Student: How does a nanobody grip a mostly helical surface where acidic and basic side chains lie among hydrophobic patches?

Tutor: It has to pair charges and cover nonpolar surface within the same small space. Our target is a bacterial protein adenylyltransferase. Structures and binding effects here are computational predictions, not experimental measurements.

Student: These are the sequences, numbered sequentially rather than by an antibody scheme.

Target: MVKYDVNDSSFDHKHGVLINKLGIKDPEELQSREKDRLVNAYKKAAEKYSENHAFSEKDVCDIHKLFLGDLYEWAGEYRTVDLSSENIRFCHAAYINNHMKDFSIELEALTPFTEDLNKEQILGRLGKIHGELIIIHPFRDGNGRFTRLLCDLLLMQANYLPMAVSEFYNTVFLKKYHEAIQEVWRAVDYSKLISLFDPLVSR

Starting nanobody: QVQLVESGGGLVQAGGSLRLSCAASGFTVRYQTIAWYRQAPGKEREWVAAIVSIEGYTKYADSVKGRFTISRDNAKNTVYLQMNSLKPEDTAVYYCYVVLRGKYWGQGTQVTVSA

Computed backbone of the complex, before any changes:
Amino acid sequence: MVKYDVNDSSFDHKHGVLINKLGIKDPEELQSREKDRLVNAYKKAAEKYSENHAFSEKDVCDIHKLFLGDLYEWAGEYRTVDLSSENIRFCHAAYINNHMKDFSIELEALTPFTEDLNKEQILGRLGKIHGELIIIHPFRDGNGRFTRLLCDLLLMQANYLPMAVSEFYNTVFLKKYHEAIQEVWRAVDYSKLISLFDPLVSR
Amino acid sequence: QVQLVESGGGLVQAGGSLRLSCAASGFTVRYQTIAWYRQAPGKEREWVAAIVSIEGYTKYADSVKGRFTISRDNAKNTVYLQMNSLKPEDTAVYYCYVVLRGKYWGQGTQVTVSA
Repeated sequence: MVKYDVNDSSFDHKHGVLINKLGIKDPEELQSREKDRLVNAYKKAAEKYSENHAFSEKDVCDIHKLFLGDLYEWAGEYRTVDLSSENIRFCHAAYINNHMKDFSIELEALTPFTEDLNKEQILGRLGKIHGELIIIHPFRDGNGRFTRLLCDLLLMQANYLPMAVSEFYNTVFLKKYHEAIQEVWRAVDYSKLISLFDPLVSR
Repeated sequence: QVQLVESGGGLVQAGGSLRLSCAASGFTVRYQTIAWYRQAPGKEREWVAAIVSIEGYTKYADSVKGRFTISRDNAKNTVYLQMNSLKPEDTAVYYCYVVLRGKYWGQGTQVTVSA
């Protein structure tokens, strides 16, 4: 299943899968392997990053590599092709380095999340970090799941529970999520995204 | 359509005060780090102060600490620079600045501090 409007050498159009280190051609098998890697990435990242860790641009790349490095050669490296999805045109590949540098200044200023932040502050930071990272879309794939992993690490720093992963497979929730991301992209407005996260963010 | 418009500059005697305003459009100031820079004749732009996104923590250049205060009014979508105990060396064009999927400057407002 083609996720992005792009035609590059990283995708096997005959089998409908990304070219991977394991030579997997079955989309369902590849999806299962990615799910297993995501579970492992949650464990390893929670062990690697302390409750007081301020996240950097290098950490963003390292976490993506922790997630997908066993499957893809491009894991942890910024894409060189343009991507679009759901009528959103993500950051042009030529500008990703500059935008990630600028984003990382904000990321370092807004992390770690601490216990003294109230829920409104948590949601504001979360909405901005999540929304802007999704709009930049720095990697060839895995941007959504990677961004949620980062956000869950931040929530755990402030003694919040990770957000429910199952909601991101709910078709009604996904439609609202894509609409919220379109609002971030079009209007620089995080309010819909924050409202969608509010019931998912709890202690 | 990110836009920043500065106002409030003028001529003031040393020891006086001015309040600069930076009216923003195309984004909500609460969610962005916004900075003031200044440029004196023949010099490069220098950073003066910033208000960090979300919580609004403030940061200042050493040369203005204790004299200048950056603040924001989210309802008016405006950032302020309160400048007290002004000195002739504070004479400059003052610029408002944001990084938001690009780098945006206002057109500047002149501050002139006479001896």

Each step places replacements in the running best binder, initially this one. What does R30K/Y31F/L100I do?

Tutor: Predicted binding is about the same, so the start stays. In CDR1, K30 gains a salt bridge to target E120, which R30 only grazes, and F31 keeps tyrosine's contacts with target K128, Y190 and I194. In CDR3, I100 covers target V188 as leucine does. The added bridge brings no evident net gain.

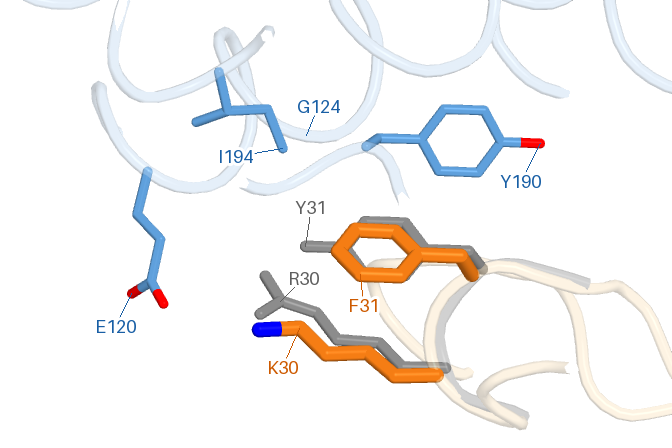
Y31F and R30K near target E120, Y190 and I194, with old side chains gray, new ones orange and target residues blue. In every panel, a dashed line is a polar contact in that particular model; the text follows the consensus of the predictions, so the two can differ.

Student: What about T33H/S53E/K103R?

Tutor: That variant is predicted to bind far more weakly and is dropped. Binder T33 and S53, in CDR1 and CDR2, both hydrogen-bond to target E106, and a glutamate at 53 might repel it. No reliable bound arrangement emerges, so this is inference from the old contacts.

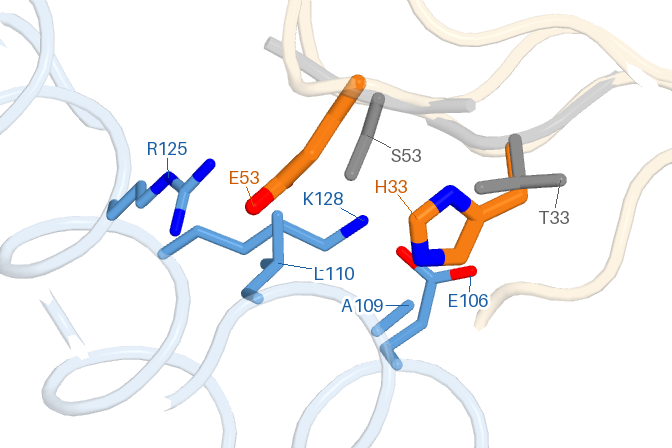
T33H and S53E overlaid on the earlier pose, near target E106 and K128.

Student: And R30H/S53H/R101S?

Tutor: Far weaker binding is predicted, with no dependable placement. In CDR3, R101 forms a salt bridge with target E132 and hydrogen bonds to the backbone of target V184 and W185. Serine lacks both the charge and the reach.

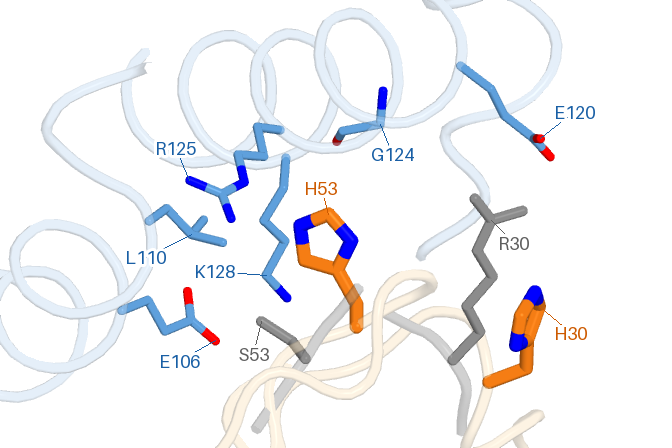
S53H and R30H near target E106 and E120.

Student: How does T33V/S53G/V99G fare?

Tutor: It is predicted to bind much more weakly, and its position is uncertain. Both hydroxyls that bond to target E106 disappear, along with the CDR3 valine resting against target D102.

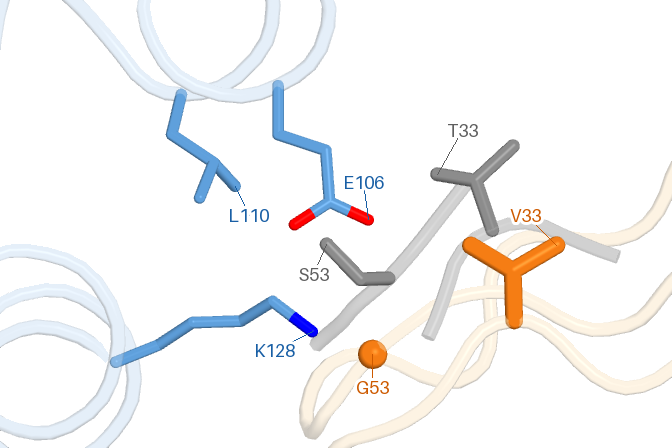
T33V and S53G near target E106 and L110.

Student: What happens with T33I/E55D/Y57T?

Tutor: This design is predicted to bind more tightly and becomes the running best. I33 trades threonine's hydrogen bond for packing against target E106 and L110. In CDR2, D55 keeps the salt bridge to target R125 and adds a backbone hydrogen bond to target Q121, while T57 hydrogen-bonds to R125, which tyrosine hardly reaches.

Elsewhere, binder V52 gains contact with target L110, S53 loses its bond to E106, and I54 stops packing against R125. Covering the leucine may offset those losses, though no replacement is tested alone.

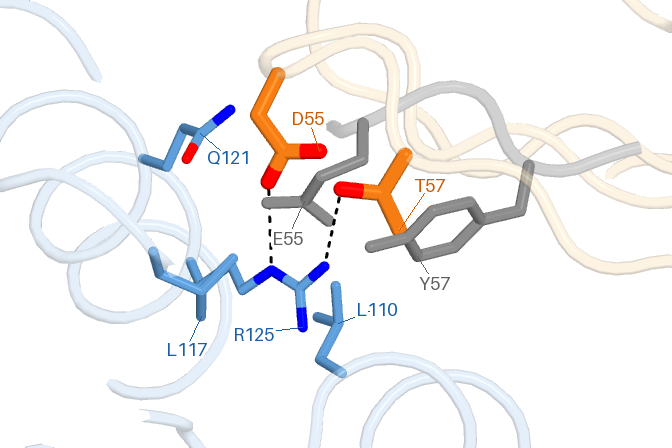
E55D and Y57T near target Q121 and R125.

Student: From there, what does Y31H/I33L/G102N give?

Tutor: Much weaker predicted binding, without a trustworthy pose. Histidine offers target Y190 a smaller, more polar ring, and leucine branches differently from the isoleucine against target L110. Asparagine adds bulk to CDR3 near target D102. Any of these could matter.

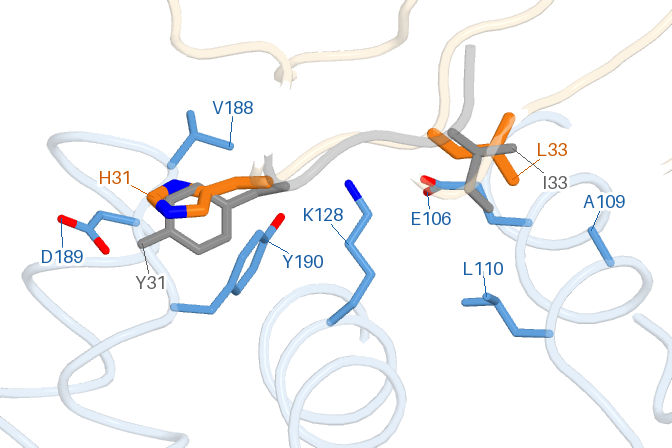
Y31H and I33L near target L110 and Y190.

Student: And T57N/V99G/K103E?

Tutor: It is predicted to bind far more weakly. N57 loses the hydrogen bond to target R125, and G99 gives up valine's packing against target D102, I105 and E106. Binder K103 now forms a salt bridge with D102, so glutamate there turns attraction into likely repulsion.

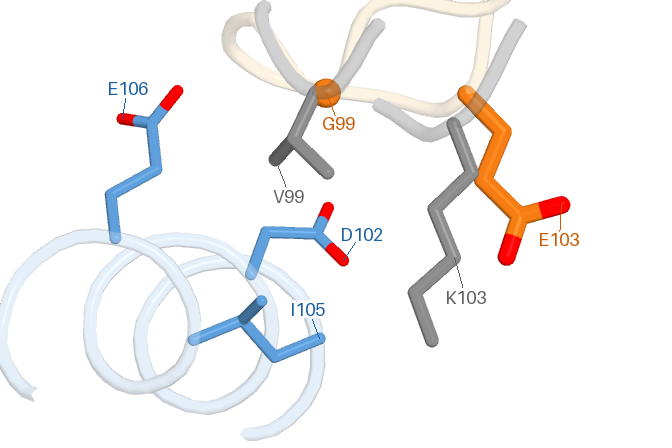
V99G and K103E near target D102, I105 and E106.

Student: What comes of I33V/V99R/R101I?

Tutor: The prediction is far weaker binding, with no settled geometry. Valine shortens the side chain against target L110, and isoleucine cannot pair with target E132. Arginine at binder position 99 complements the nearby acids in charge but may be too large.

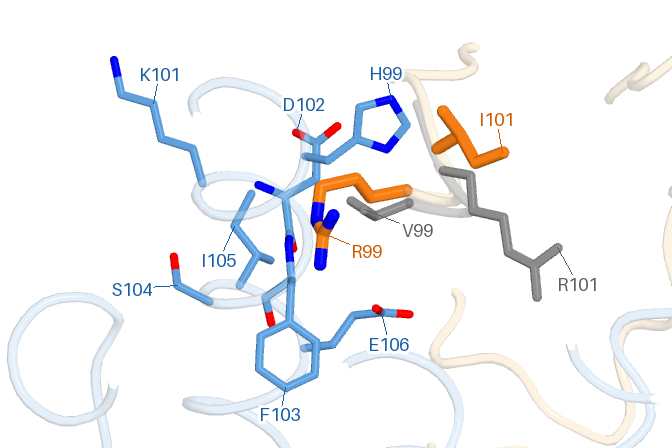
R101I and V99R overlaid on the earlier pose, near target D102, I105 and E106.

Student: How about I33V/I54V/D55N?

Tutor: These are predicted to make it bind much more weakly, leaving its placement unclear. The valines each remove a carbon, facing target L110 and G124 respectively, and asparagine removes the charge paired with target R125. Small losses may add up.

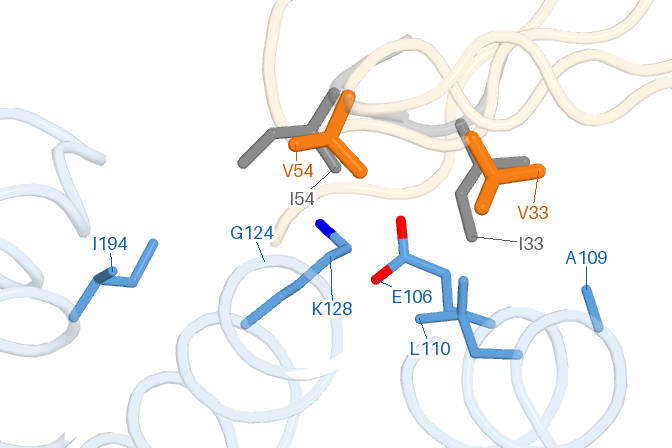
I33V and I54V near target L110 and G124.

Student: What follows from Y31R/D55L/V99F?

Tutor: Predicted binding is far weaker, and no convincing complex forms. The binder loses its ring against target Y190 and its acid beside target R125, while phenylalanine may crowd the helix carrying target I105.

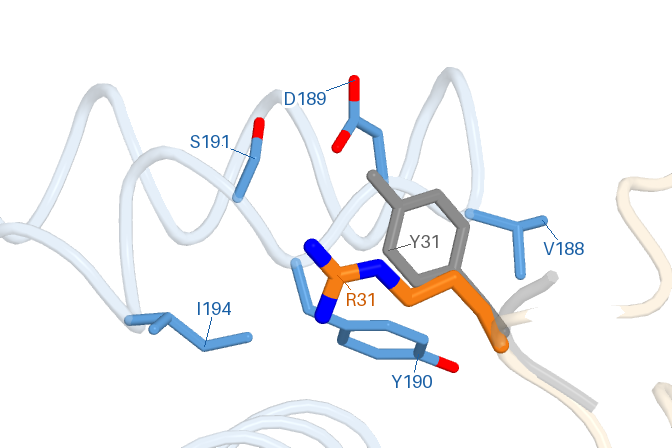
Y31R overlaid on the earlier pose, near target Y190 and I194.

Student: And I33Y/V99R/K103Y?

Tutor: It too is predicted to bind far more weakly, with an unresolved pose. Bulky residues replace two compact ones against target E106, perhaps overfilling that space, and tyrosine cannot keep lysine's salt bridge to target D102.

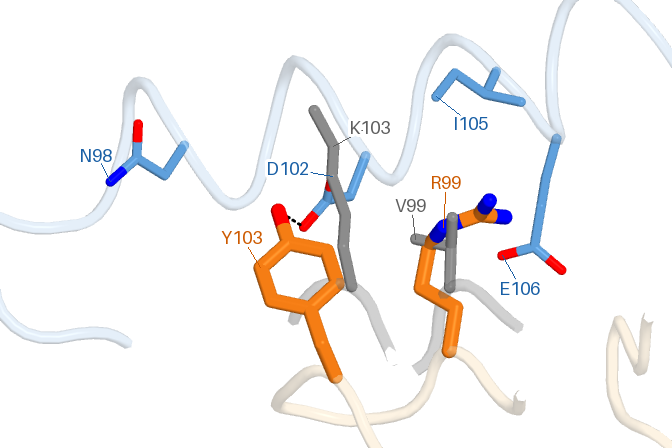
V99R and K103Y near target D102 and E106.

Student: What does Y31F/D55P/R101K do?

Tutor: Much weaker binding is expected, and the docking is unreliable. Phenylalanine keeps its contacts in the first step, so suspicion falls on the others. Proline removes the acid facing target R125 and constrains CDR2. Lysine retains the charge but lacks arginine's broad array of hydrogen-bond donors.

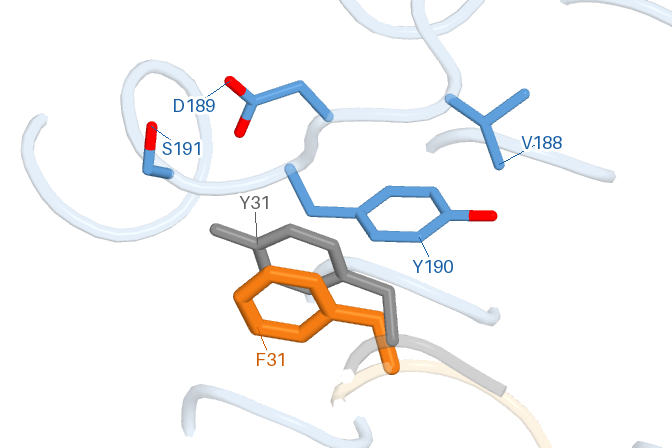
Y31F overlaid on the earlier pose, near target V188 and Y190.

Student: And Y31G/T57Y/L100V?

Tutor: That binder is predicted to bind far more weakly and has no clear pose. Glycine strips away the ring against target Y190, tyrosine replaces the threonine bonded to target R125, and valine has less reach toward target V188.

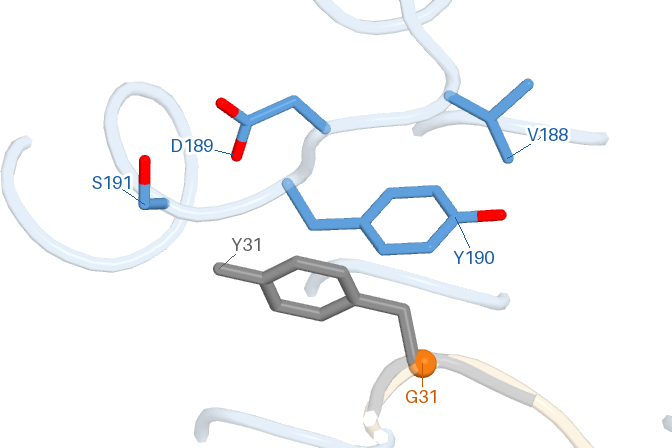
Y31G near target V188 and Y190.

Student: What about R101V/G102Y/K103H?

Tutor: Predicted binding weakens sharply, with no credible arrangement. CDR3 gives up the arginine and lysine paired with target E132 and D102, and tyrosine replaces a glycine whose flexibility the loop may need.

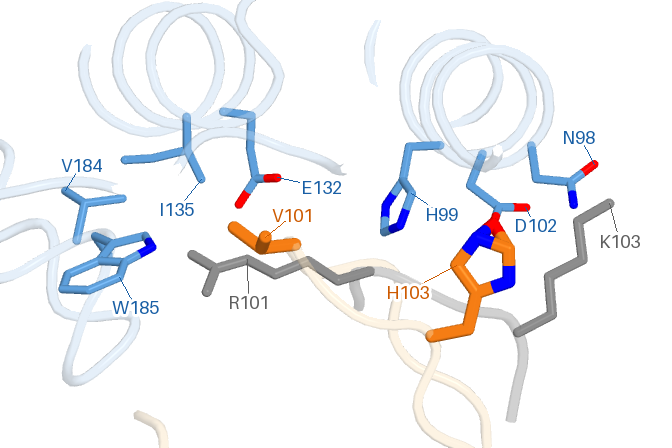
R101V and K103H near target D102, E132 and W185.

Student: How does I33M/D55E/R101I turn out?

Tutor: It is predicted to bind much more weakly, again without a firm placement. Methionine changes the shape facing target L110. Glutamate at 55 already pairs with target R125 in the starting design, so losing the binder arginine's polar network seems a likelier cause.

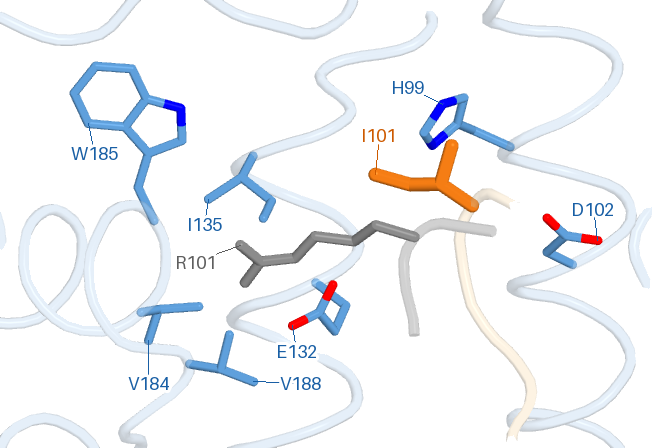
R101I overlaid on the earlier pose, near target E132, V184 and W185.

Student: And Y31F/L100V/K103Q?

Tutor: Tighter binding is predicted, making this the running best. F31 keeps the backbone hydrogen bond to target K128 and packs against target D189 as well as Y190. V100 nearly loses contact with target V188. Q103 exchanges the salt bridge to target D102 for a hydrogen bond and adds packing against target I105. That broader contact may help, but the credit is shared.

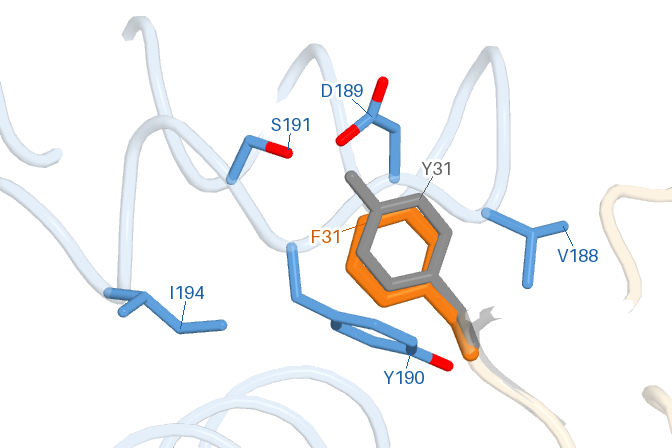
Y31F near target D189 and Y190.

Student: What does Q32R/Y97R/R101S do to that design?

Tutor: It is predicted to bind far more weakly, with no reliable pose. In CDR1, Q32 hydrogen-bonds to target K128, which arginine might repel. Binder Y97 only brushes target I105, whereas removing R101 sacrifices the salt bridge, backbone bonds and packing against target I135.

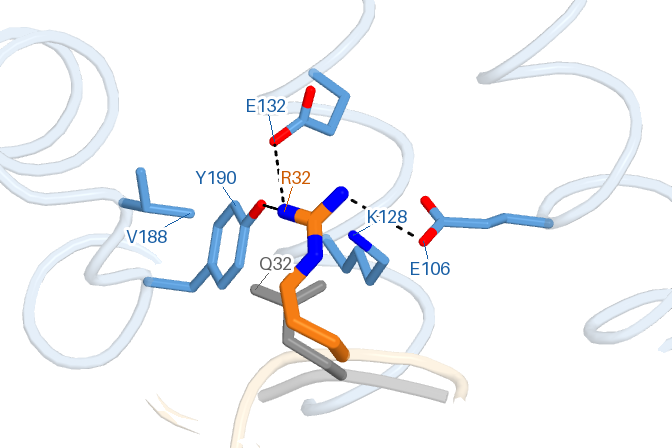
Q32R near target E106 and K128.

Student: And Q32E/V52I/S53V?

Tutor: This combination is predicted to bind more tightly and is kept. E32 turns the hydrogen bond with target K128 into a salt bridge, which may outweigh its closeness to acidic target E106. I52 packs against target L110 as valine does. Neither serine nor valine at 53 makes steady target contact, so contacts do not explain any contribution there.

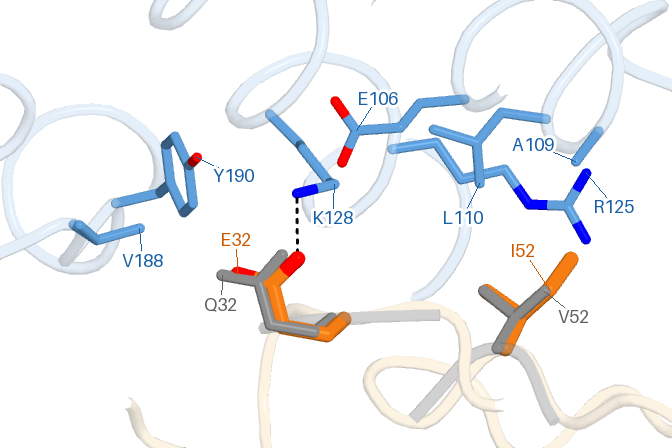
Q32E and V52I near target E106, L110 and K128.

Student: Which design is best overall?

Tutor: This last one, carrying Y31F/Q32E/T33I/V52I/S53V/E55D/Y57T/L100V/K103Q. It has a confidently modelled interface and is predicted to bind far more tightly than the start.

Final nanobody: QVQLVESGGGLVQAGGSLRLSCAASGFTVRFEIIAWYRQAPGKEREWVAAIIVIDGTTKYADSVKGRFTISRDNAKNTVYLQMNSLKPEDTAVYYCYVVVRGQYWGQGTQVTVSA

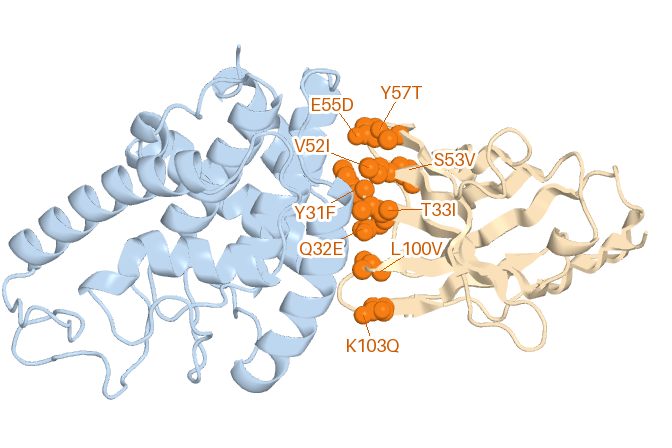
The final complex, with the target pale blue, the binder pale orange and side chains differing from the start as orange spheres.

Student: What does this target want from a binder?

Tutor: The predictions favor acids at binder positions 32 and 55 for target K128 and R125, with a small hydroxyl-bearing residue at 57 also bonding to R125. They favor arginine at 101 for target E132 and the nearby backbone. Around those pairs, they favor an aromatic ring at 31 against target Y190, isoleucines at 33 and 52 over target L110, compact valine at 99 against target I105, and glutamine at 103 beside target D102.

They disfavor replacing binder R101 or V99, removing the acid at 55, putting a large ring at 33, or placing an acid at 103. Because replacements always come in groups, each preference remains an inference.